Q: What chemical problem does this site pose? The target is small ribosomal subunit protein uS8 from Neorickettsia sennetsu, and the binder is an 84-residue minibinder.
Target sequence: MPNSLIADAVARIRNGQMARLREVTIYHSRVLVEIAALLKEEGYIVGYEVIEIRPSVKRIIIRLKYYCGQPVISKLKLFSRPGKRIYSRACEIPKFYGGLGISVLSTSKGILPSYKAVSSNCGGELLFGVY
Starting binder: MKITVERIRNGKAEVTTFDAPYDPKDKKSVERVKKGVLKAIAKLIGEPVPESIKILLQENGNLDVVYPPEEDKKEPFFVSIEEQ

Structure prediction before any mutation:
Amino acid sequence: MPNSLIADAVARIRNGQMARLREVTIYHSRVLVEIAALLKEEGYIVGYEVIEIRPSVKRIIIRLKYYCGQPVISKLKLFSRPGKRIYSRACEIPKFYGGLGISVLSTSKGILPSYKAVSSNCGGELLFGVY
Amino acid sequence: MKITVERIRNGKAEVTTFDAPYDPKDKKSVERVKKGVLKAIAKLIGEPVPESIKILLQENGNLDVVYPPEEDKKEPFFVSIEEQ
Repeated sequence: MPNSLIADAVARIRNGQMARLREVTIYHSRVLVEIAALLKEEGYIVGYEVIEIRPSVKRIIIRLKYYCGQPVISKLKLFSRPGKRIYSRACEIPKFYGGLGISVLSTSKGILPSYKAVSSNCGGELLFGVY
Repeated sequence: MKITVERIRNGKAEVTTFDAPYDPKDKKSVERVKKGVLKAIAKLIGEPVPESIKILLQENGNLDVVYPPEEDKKEPFFVSIEEQ
């Protein structure tokens, strides 16, 4: 298992988008399913599918999204790392890419995009930014 | 380190594993493991690995299997590296 499932997933998605792949496979976890759902809802990916490759072992297949031949996900920046966790209060959540992207947070209310964390006055661990 | 290579086809995975010392900061170690991953892919597909397939080193030390977009009909390979 990698040291951080989120860091691993971000790297695989970024590399897949740069290589213009139709899909990438990432590890399965409850948090990663929530992240995939968030990315789909925000329009960054076409969709995702959870598959069971054998009993009790699952993977998430991420279907990457392109517009006019260009990756929809242009930038992915990991914030929190296993050795350096980054937390933010709702009023201090940094804008990603001048506000054109979103930051993804792990909060007491679940995995939220920055604008929902702000509107709910809910801080948390700053996971990564997407543009 | 236990290196696992998965070939996911029709929602099912074919799996091959091998053990190797791995230090992602050591270029020789990385190249040795890349060759091991290519051998694992050859076992999974039952034929020599196409030259278009490349193994990329991620910043976190993981390895990705990548091929040109025109070959995206092929099932992706998933590589994991775990301590024993």

A: The site mixes arginines and other polar side chains with hydrophobic patches, so a binder has to cover the greasy parts while leaving the charges with partners or water. Every structure and binding effect here is computed, not measured.

Q: Each substitution is in the binder, and each design is compared with the running best. Does glutamine in place of Lys74 improve or worsen predicted binding?

A: It improves it, and this design becomes the running best. Neither side chain holds a steady target contact from this loop. Elsewhere, binder Glu6 gains a salt bridge with target Arg54. Removing a positive charge may suit an arginine-rich surface, but any effect seems indirect.

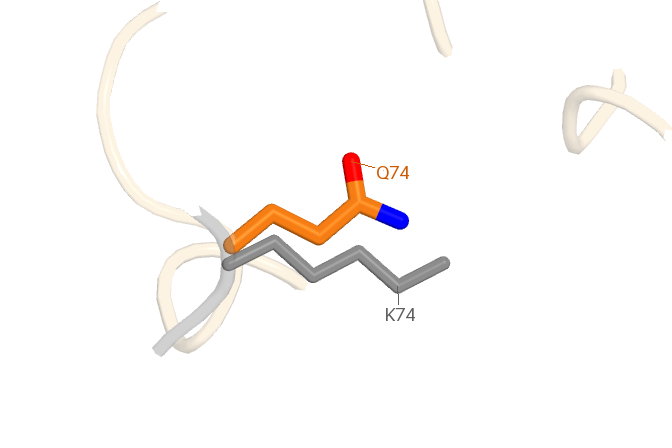
Glutamine in place of Lys74, with no target residue near enough to draw; close-ups show old side chains in gray, new ones in orange and target residues in blue. Each close-up shows one of several predicted models, with close polar atoms joined by dashes; the text goes by what most predictions agree on, which may be fewer bonds.

Q: With arginine in place of Gln58, is the binder predicted to lose or gain affinity?

A: It loses a great deal, so Gln58 stays. From the third strand, the glutamine rests against target Ala11, whereas the variant has no reliably placed complex. A longer, positive side chain may be hard to accommodate so near target Arg12.

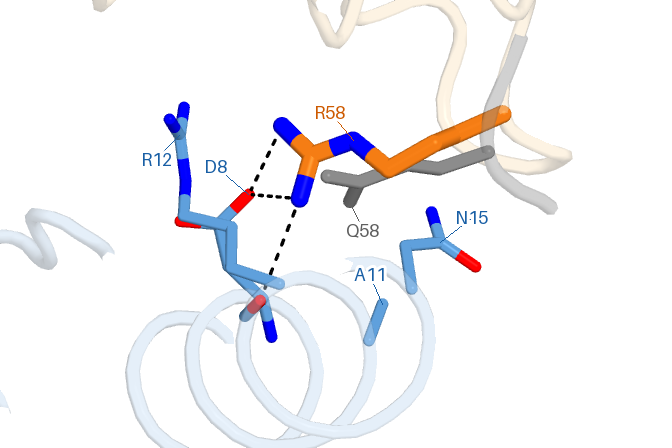
Arginine in place of Gln58, with target Asp8, Ala11, Arg12 and Asn15.

Q: True or false: with serine in place of Pro76 and glutamine in place of Ser80, the design is predicted to bind less tightly.

A: False; it is predicted to bind more tightly, and both carry forward. In the fifth strand, Pro76 only grazes target Glu23 and Thr25, while serine hydrogen-bonds to Thr25. Gln80 keeps the old contact with target Tyr27 and reaches far enough to hydrogen-bond to Arg59. Binder Gln74 also gains a hydrogen bond to target Arg22. Either substitution could be responsible.

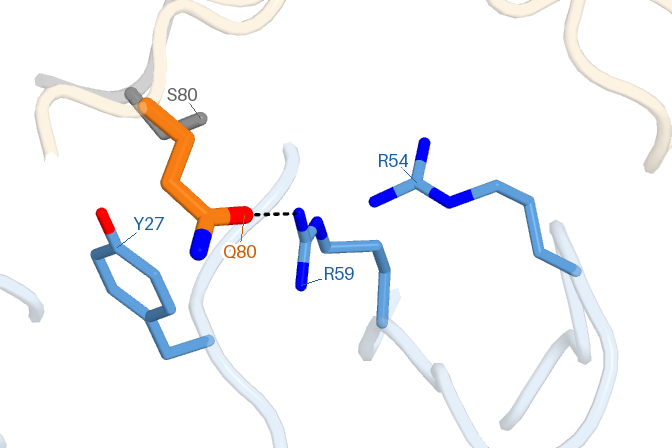
Glutamine in place of Ser80, with target Tyr27, Arg54 and Arg59.

Q: Up, down or flat: predicted binding with methionine in place of Phe78?

A: Flat, and Phe78 is kept. This fifth-strand phenylalanine lies against target Arg12, Thr25, Ile26, Tyr27 and Arg59, and methionine touches them all, suggesting that a long nonpolar chain can stand in for the ring. Some other contacts drop away, including binder Ile8 against target Thr25, without evident cost.

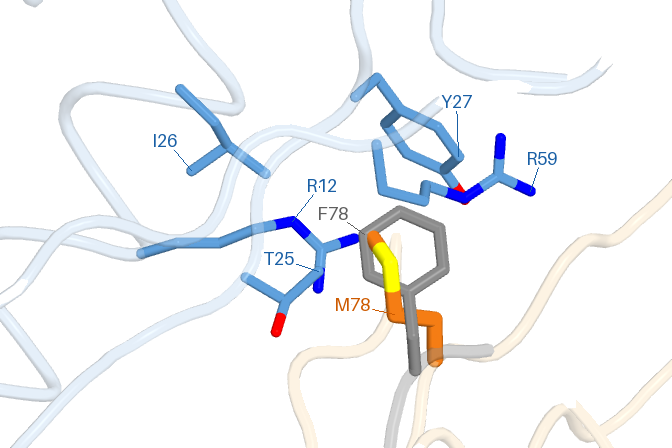
Methionine in place of Phe78, with target Arg12, Thr25, Ile26, Tyr27 and Arg59.

Q: Take isoleucine in place of Val37, histidine in place of Tyr67 and lysine in place of Pro68. Is that a stronger binder, a weaker one or no change?

A: A stronger binder in the prediction, and the new running best. Helix position 37 has no steady target contact either way, and loop position 67 still only brushes target Leu21. Lys68 settles against Leu21, which the proline hardly reaches. Its hydrocarbon stem may cover the leucine, though the gain belongs to the set.

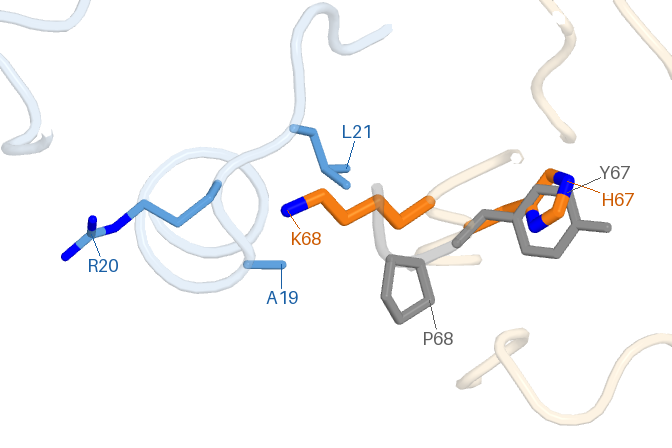
Lysine in place of Pro68 and histidine in place of Tyr67, with target Ala19, Arg20 and Leu21.

Q: Choose beneficial, detrimental or neutral for isoleucine in place of Val15, tyrosine in place of Asn62 and alanine in place of Asp64.

A: Strongly detrimental to predicted binding, so none is kept. On the fourth strand, Asn62 hydrogen-bonds to target Asp8, while Asp64 forms a salt bridge with Arg12 and a hydrogen bond with Asn15. Tyr62 merely grazes Arg12, and Ala64 holds nothing steadily. The binder shifts, and although Ile15 now leans on target Arg54, binder Glu6 loses its salt bridge there. The added packing probably cannot repay the lost polar pairs.

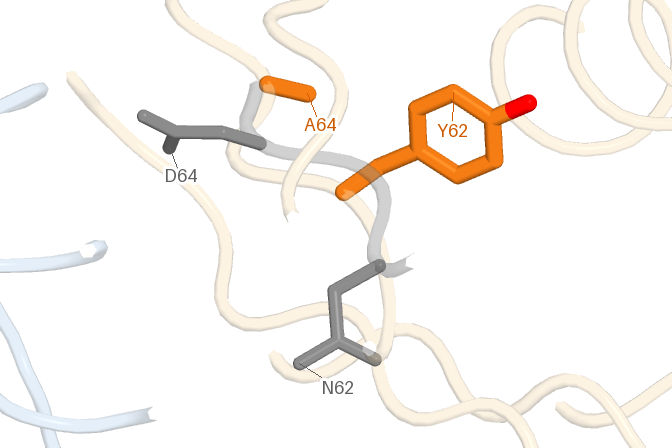
Tyrosine in place of Asn62 and alanine in place of Asp64, with no target residue near enough to draw.

Q: Does histidine in place of Gln80 help or hurt binding?

A: Neither; the prediction looks neutral, and Gln80 remains. Histidine still lies against target Tyr27, but hydrogen-bonds to that tyrosine instead of Arg59. One polar contact appears to make up for the other.

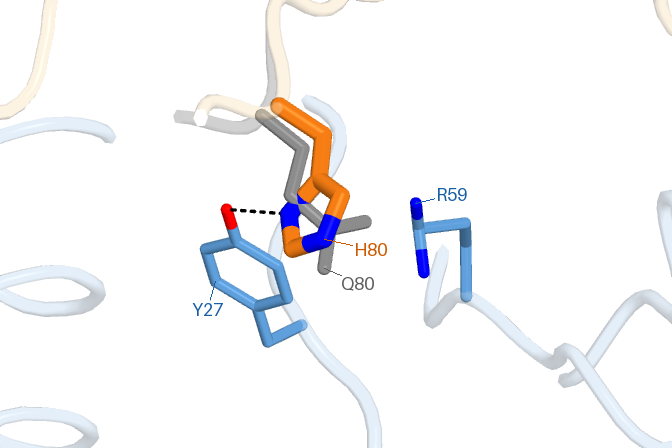
Histidine in place of Gln80, with target Tyr27 and Arg59.

Q: Does isoleucine in place of Phe78 gain or lose affinity against the running best?

A: It is predicted to lose affinity and is set aside. Isoleucine keeps target Thr25 and Tyr27 but misses Arg12, Ile26 and Arg59. Binder Glu6 and Ile8 also lose packing, as they do with methionine, so the likelier cause is the shorter reach of this branched side chain.

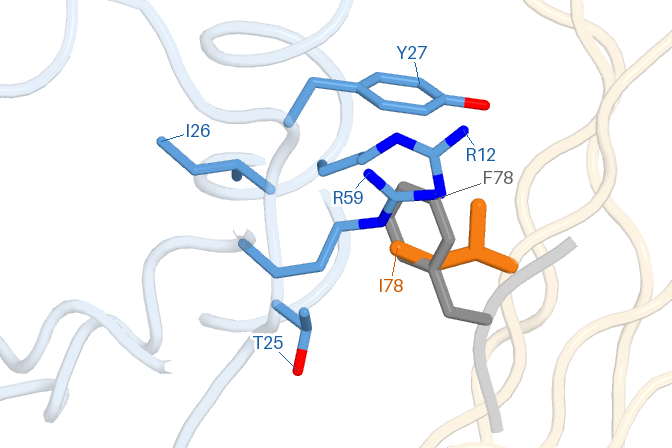
Isoleucine in place of Phe78, with target Arg12, Thr25, Ile26, Tyr27 and Arg59.

Q: True or false: glutamate in place of Leu56, aspartate in place of Asn60 and aspartate in place of Glu83 together loosen predicted binding.

A: True, by a wide margin, and all are dropped. Beforehand, third-strand Leu56 sits against target Asn15, loop residue Asn60 skims Ser4 and Asp8, and Glu83 has no steady partner. Afterwards, the binder's placement is uncertain. Charging a packing residue or putting an acid near target Asp8 could each be costly.

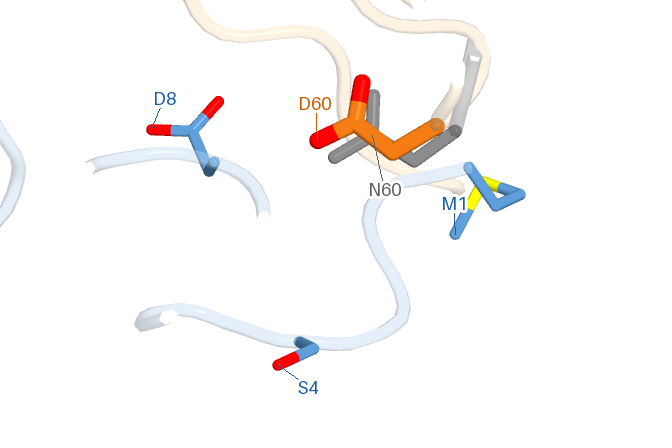
Aspartate in place of Asn60, with target Met1, Ser4 and Asp8.

Q: Is predicted binding up, down or flat with phenylalanine in place of Asn62 and histidine in place of Phe78?

A: Far down, so the running best stands. Phe62 trades the hydrogen bond to target Asp8 for packing against Leu5, Asp8 and Tyr27. His78 touches target Tyr27 and hydrogen-bonds to Arg59, but leaves Arg12, Thr25 and Ile26. Swapping polar and nonpolar character may mismatch both spots, though their shares cannot be separated.

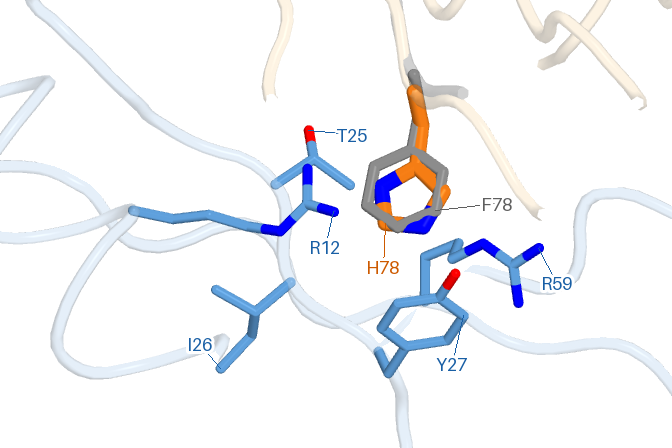
Histidine in place of Phe78, with target Arg12, Thr25, Ile26, Tyr27 and Arg59.

Q: Stronger, weaker or no change: glutamine in place of Glu59 and glutamine in place of Glu83?

A: No predicted change, and neither is adopted. Both lie in loops, where binder Glu59 just brushes target Arg81 and Glu83 has no lasting contact. Neither glutamine finds a steady partner, so these charges seem to contribute little.

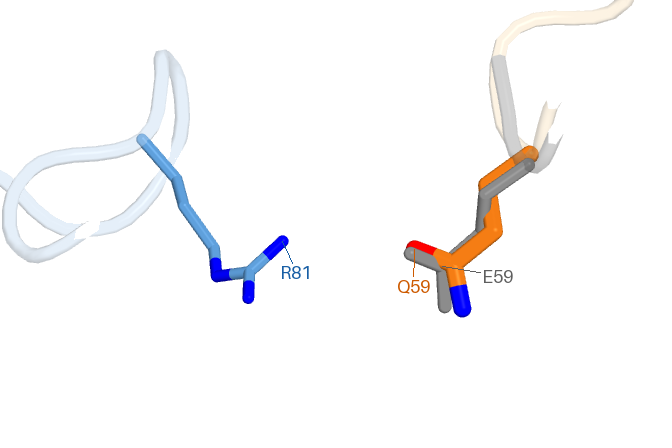
Glutamine in place of Glu59, with target Arg81.

Q: Which label fits glutamate in place of Asp64 with histidine in place of Phe78: beneficial, detrimental or neutral?

A: Very detrimental, by the prediction, and both are discarded. No dependable arrangement emerges to replace Asp64's bonds to target Arg12 and Asn15 or Phe78's broad packing. Glutamate keeps the charge but may overshoot its partners. However, histidine at 78 also appears in the earlier unfavorable pair, so glutamate cannot be singled out.

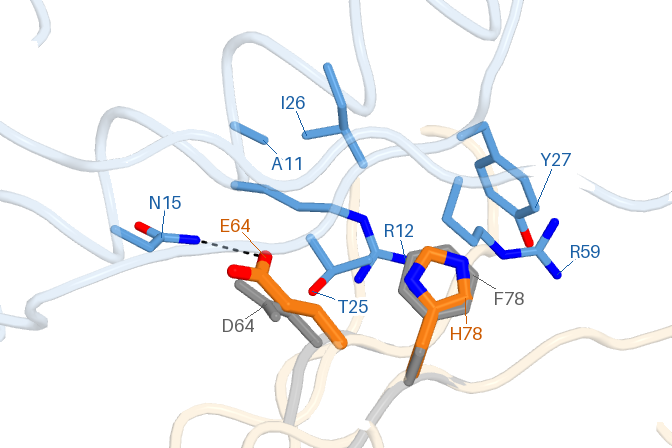
Histidine in place of Phe78 and glutamate in place of Asp64, with target residues including Arg12, Asn15, Tyr27 and Arg59.

Q: Do leucine in place of Gly61 and tyrosine in place of Gln80 improve or worsen predicted binding?

A: They worsen it greatly and go no further. Fourth-strand position 61 has no steady target contact in either form. Tyr80 hydrogen-bonds to target Arg54, giving up Tyr27 and Arg59, and binder Gln58 loses the hydrogen bond it now makes to target Asp8. Tyrosine may be too bulky, or the backbone may need glycine's flexibility.

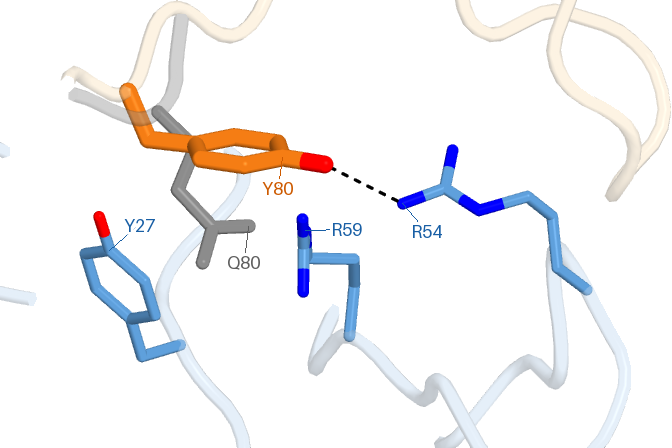
Tyrosine in place of Gln80, with target Tyr27, Arg54 and Arg59.

Q: Is affinity expected to rise or fall with proline in place of Phe78?

A: To fall steeply, so phenylalanine stays. The variant has no trustworthy binding position. Proline is too short to span the patch from target Arg12 to Arg59, and it lacks a backbone amide hydrogen, which could also disturb the strand.

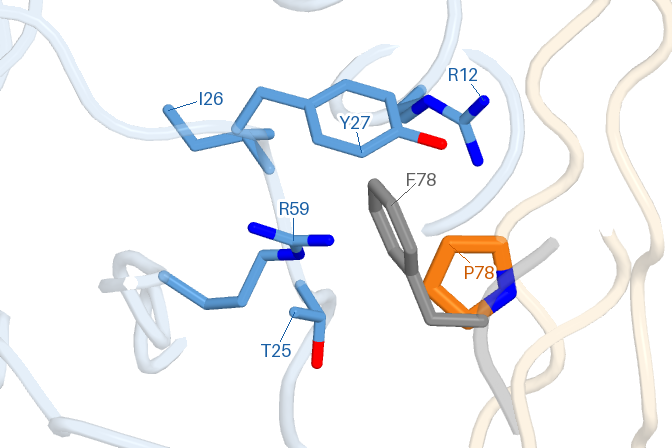
Proline in place of Phe78, with target Arg12, Thr25, Ile26, Tyr27 and Arg59.

Q: True or false: tyrosine in place of Glu83 makes the binder hold less tightly.

A: False; predicted binding is roughly equal, and Glu83 is retained. Neither residue engages the target steadily from near the binder's tail, so the ring apparently has nothing useful to cover.

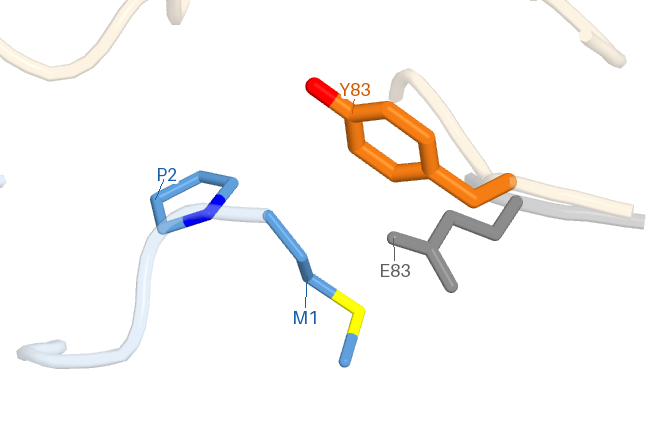
Tyrosine in place of Glu83, with target Met1 and Pro2.

Q: Which way does predicted binding go with glycine in place of Ala13 and aspartate in place of Asn60: up, down or flat?

A: Sharply down, and neither carries forward. Second-strand Ala13 touches target Ile53 and Asn60 skims Ser4 and Asp8, but the variant cannot be placed with confidence. Glycine removes a methyl group and may loosen the strand, while aspartate may repel target Asp8. Both designs with Asp60 fare badly, but neither isolates it.

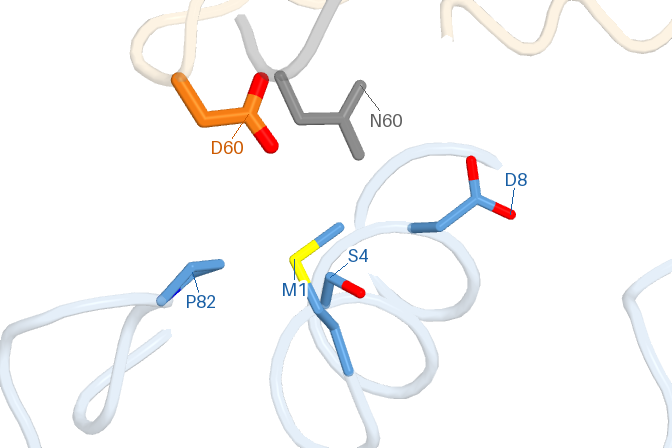
Aspartate in place of Asn60, with target Met1, Ser4, Asp8 and Pro82.

Q: Sort aspartate in place of Gln58, aspartate in place of Asn62 and glutamine in place of Glu83 as stronger, weaker or unchanged.

A: Much weaker in the prediction, so the running best holds. The model settles on no convincing complex. Gln58 and Asn62 both hydrogen-bond to target Asp8, and aspartates would replace those donors with like charges. That is the likelier cause, since Gln83 also appears in a neutral design.

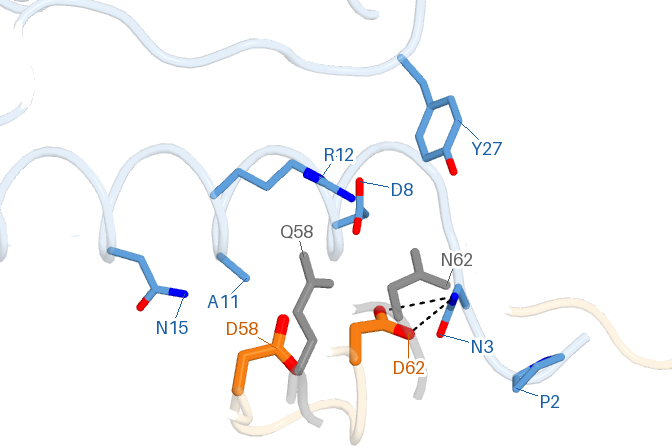
Aspartate in place of Gln58 and of Asn62, with target residues including Asp8, Ala11, Arg12 and Asn15.

Q: Is glutamine in place of Asn60 beneficial, detrimental or neutral?

A: Neutral for predicted binding, and Asn60 stays. The longer amide still only skims target Ser4 and Asp8, now brushing Ala7 too. This edge seems to tolerate either uncharged amide.

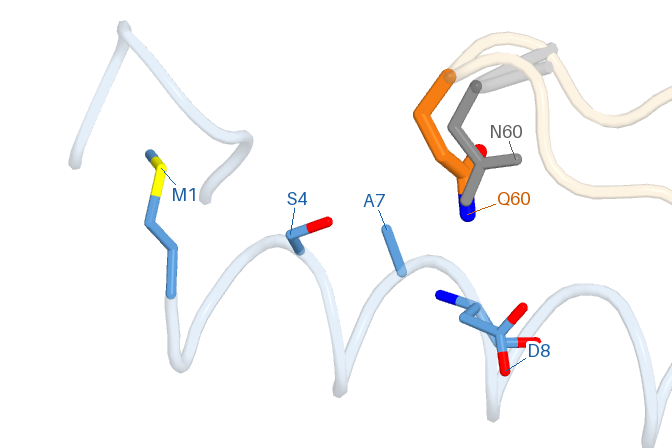
Glutamine in place of Asn60, with target Met1, Ser4, Ala7 and Asp8.

Q: Which design is best overall?

A: The one carrying Ile37, His67, Lys68, Gln74, Ser76 and Gln80. It is predicted to bind far better than the start, with a confidently modelled interface, although the hydrogen bonds from Gln74 and Ser76 are not among its main contacts.
Final binder: MKITVERIRNGKAEVTTFDAPYDPKDKKSVERVKKGILKAIAKLIGEPVPESIKILLQENGNLDVVHKPEEDKQESFFVQIEEQ

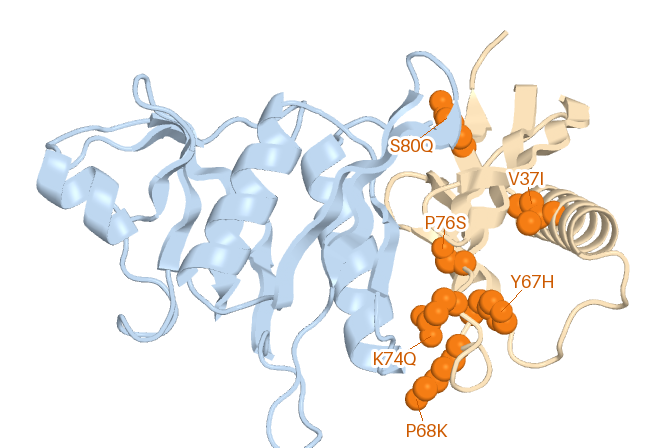
The whole final complex, with the target pale blue, the binder pale orange and side chains that differ from the start as orange spheres.

Q: What does this target want from a binder?

A: The predictions favor a large nonpolar side chain at binder position 78, phenylalanine or methionine, spanning target Arg12, Thr25, Ile26, Tyr27 and Arg59. They favor amides at 58 and 62 facing target Asp8, aspartate at 64 pairing with Arg12 and Asn15, and glutamine or histidine at 80 against Tyr27. Binder Glu6 pairs with target Arg54 and Arg59, while binder Ile8, Ala13, Leu56, Val66 and Lys68 supply the surrounding packing.

They disfavor isoleucine or proline at 78 and arginine at 58. On the weaker evidence of combined substitutions, they also disfavor acids near target Asp8, aromatics at binder position 62, histidine at 78 and replacing Asp64.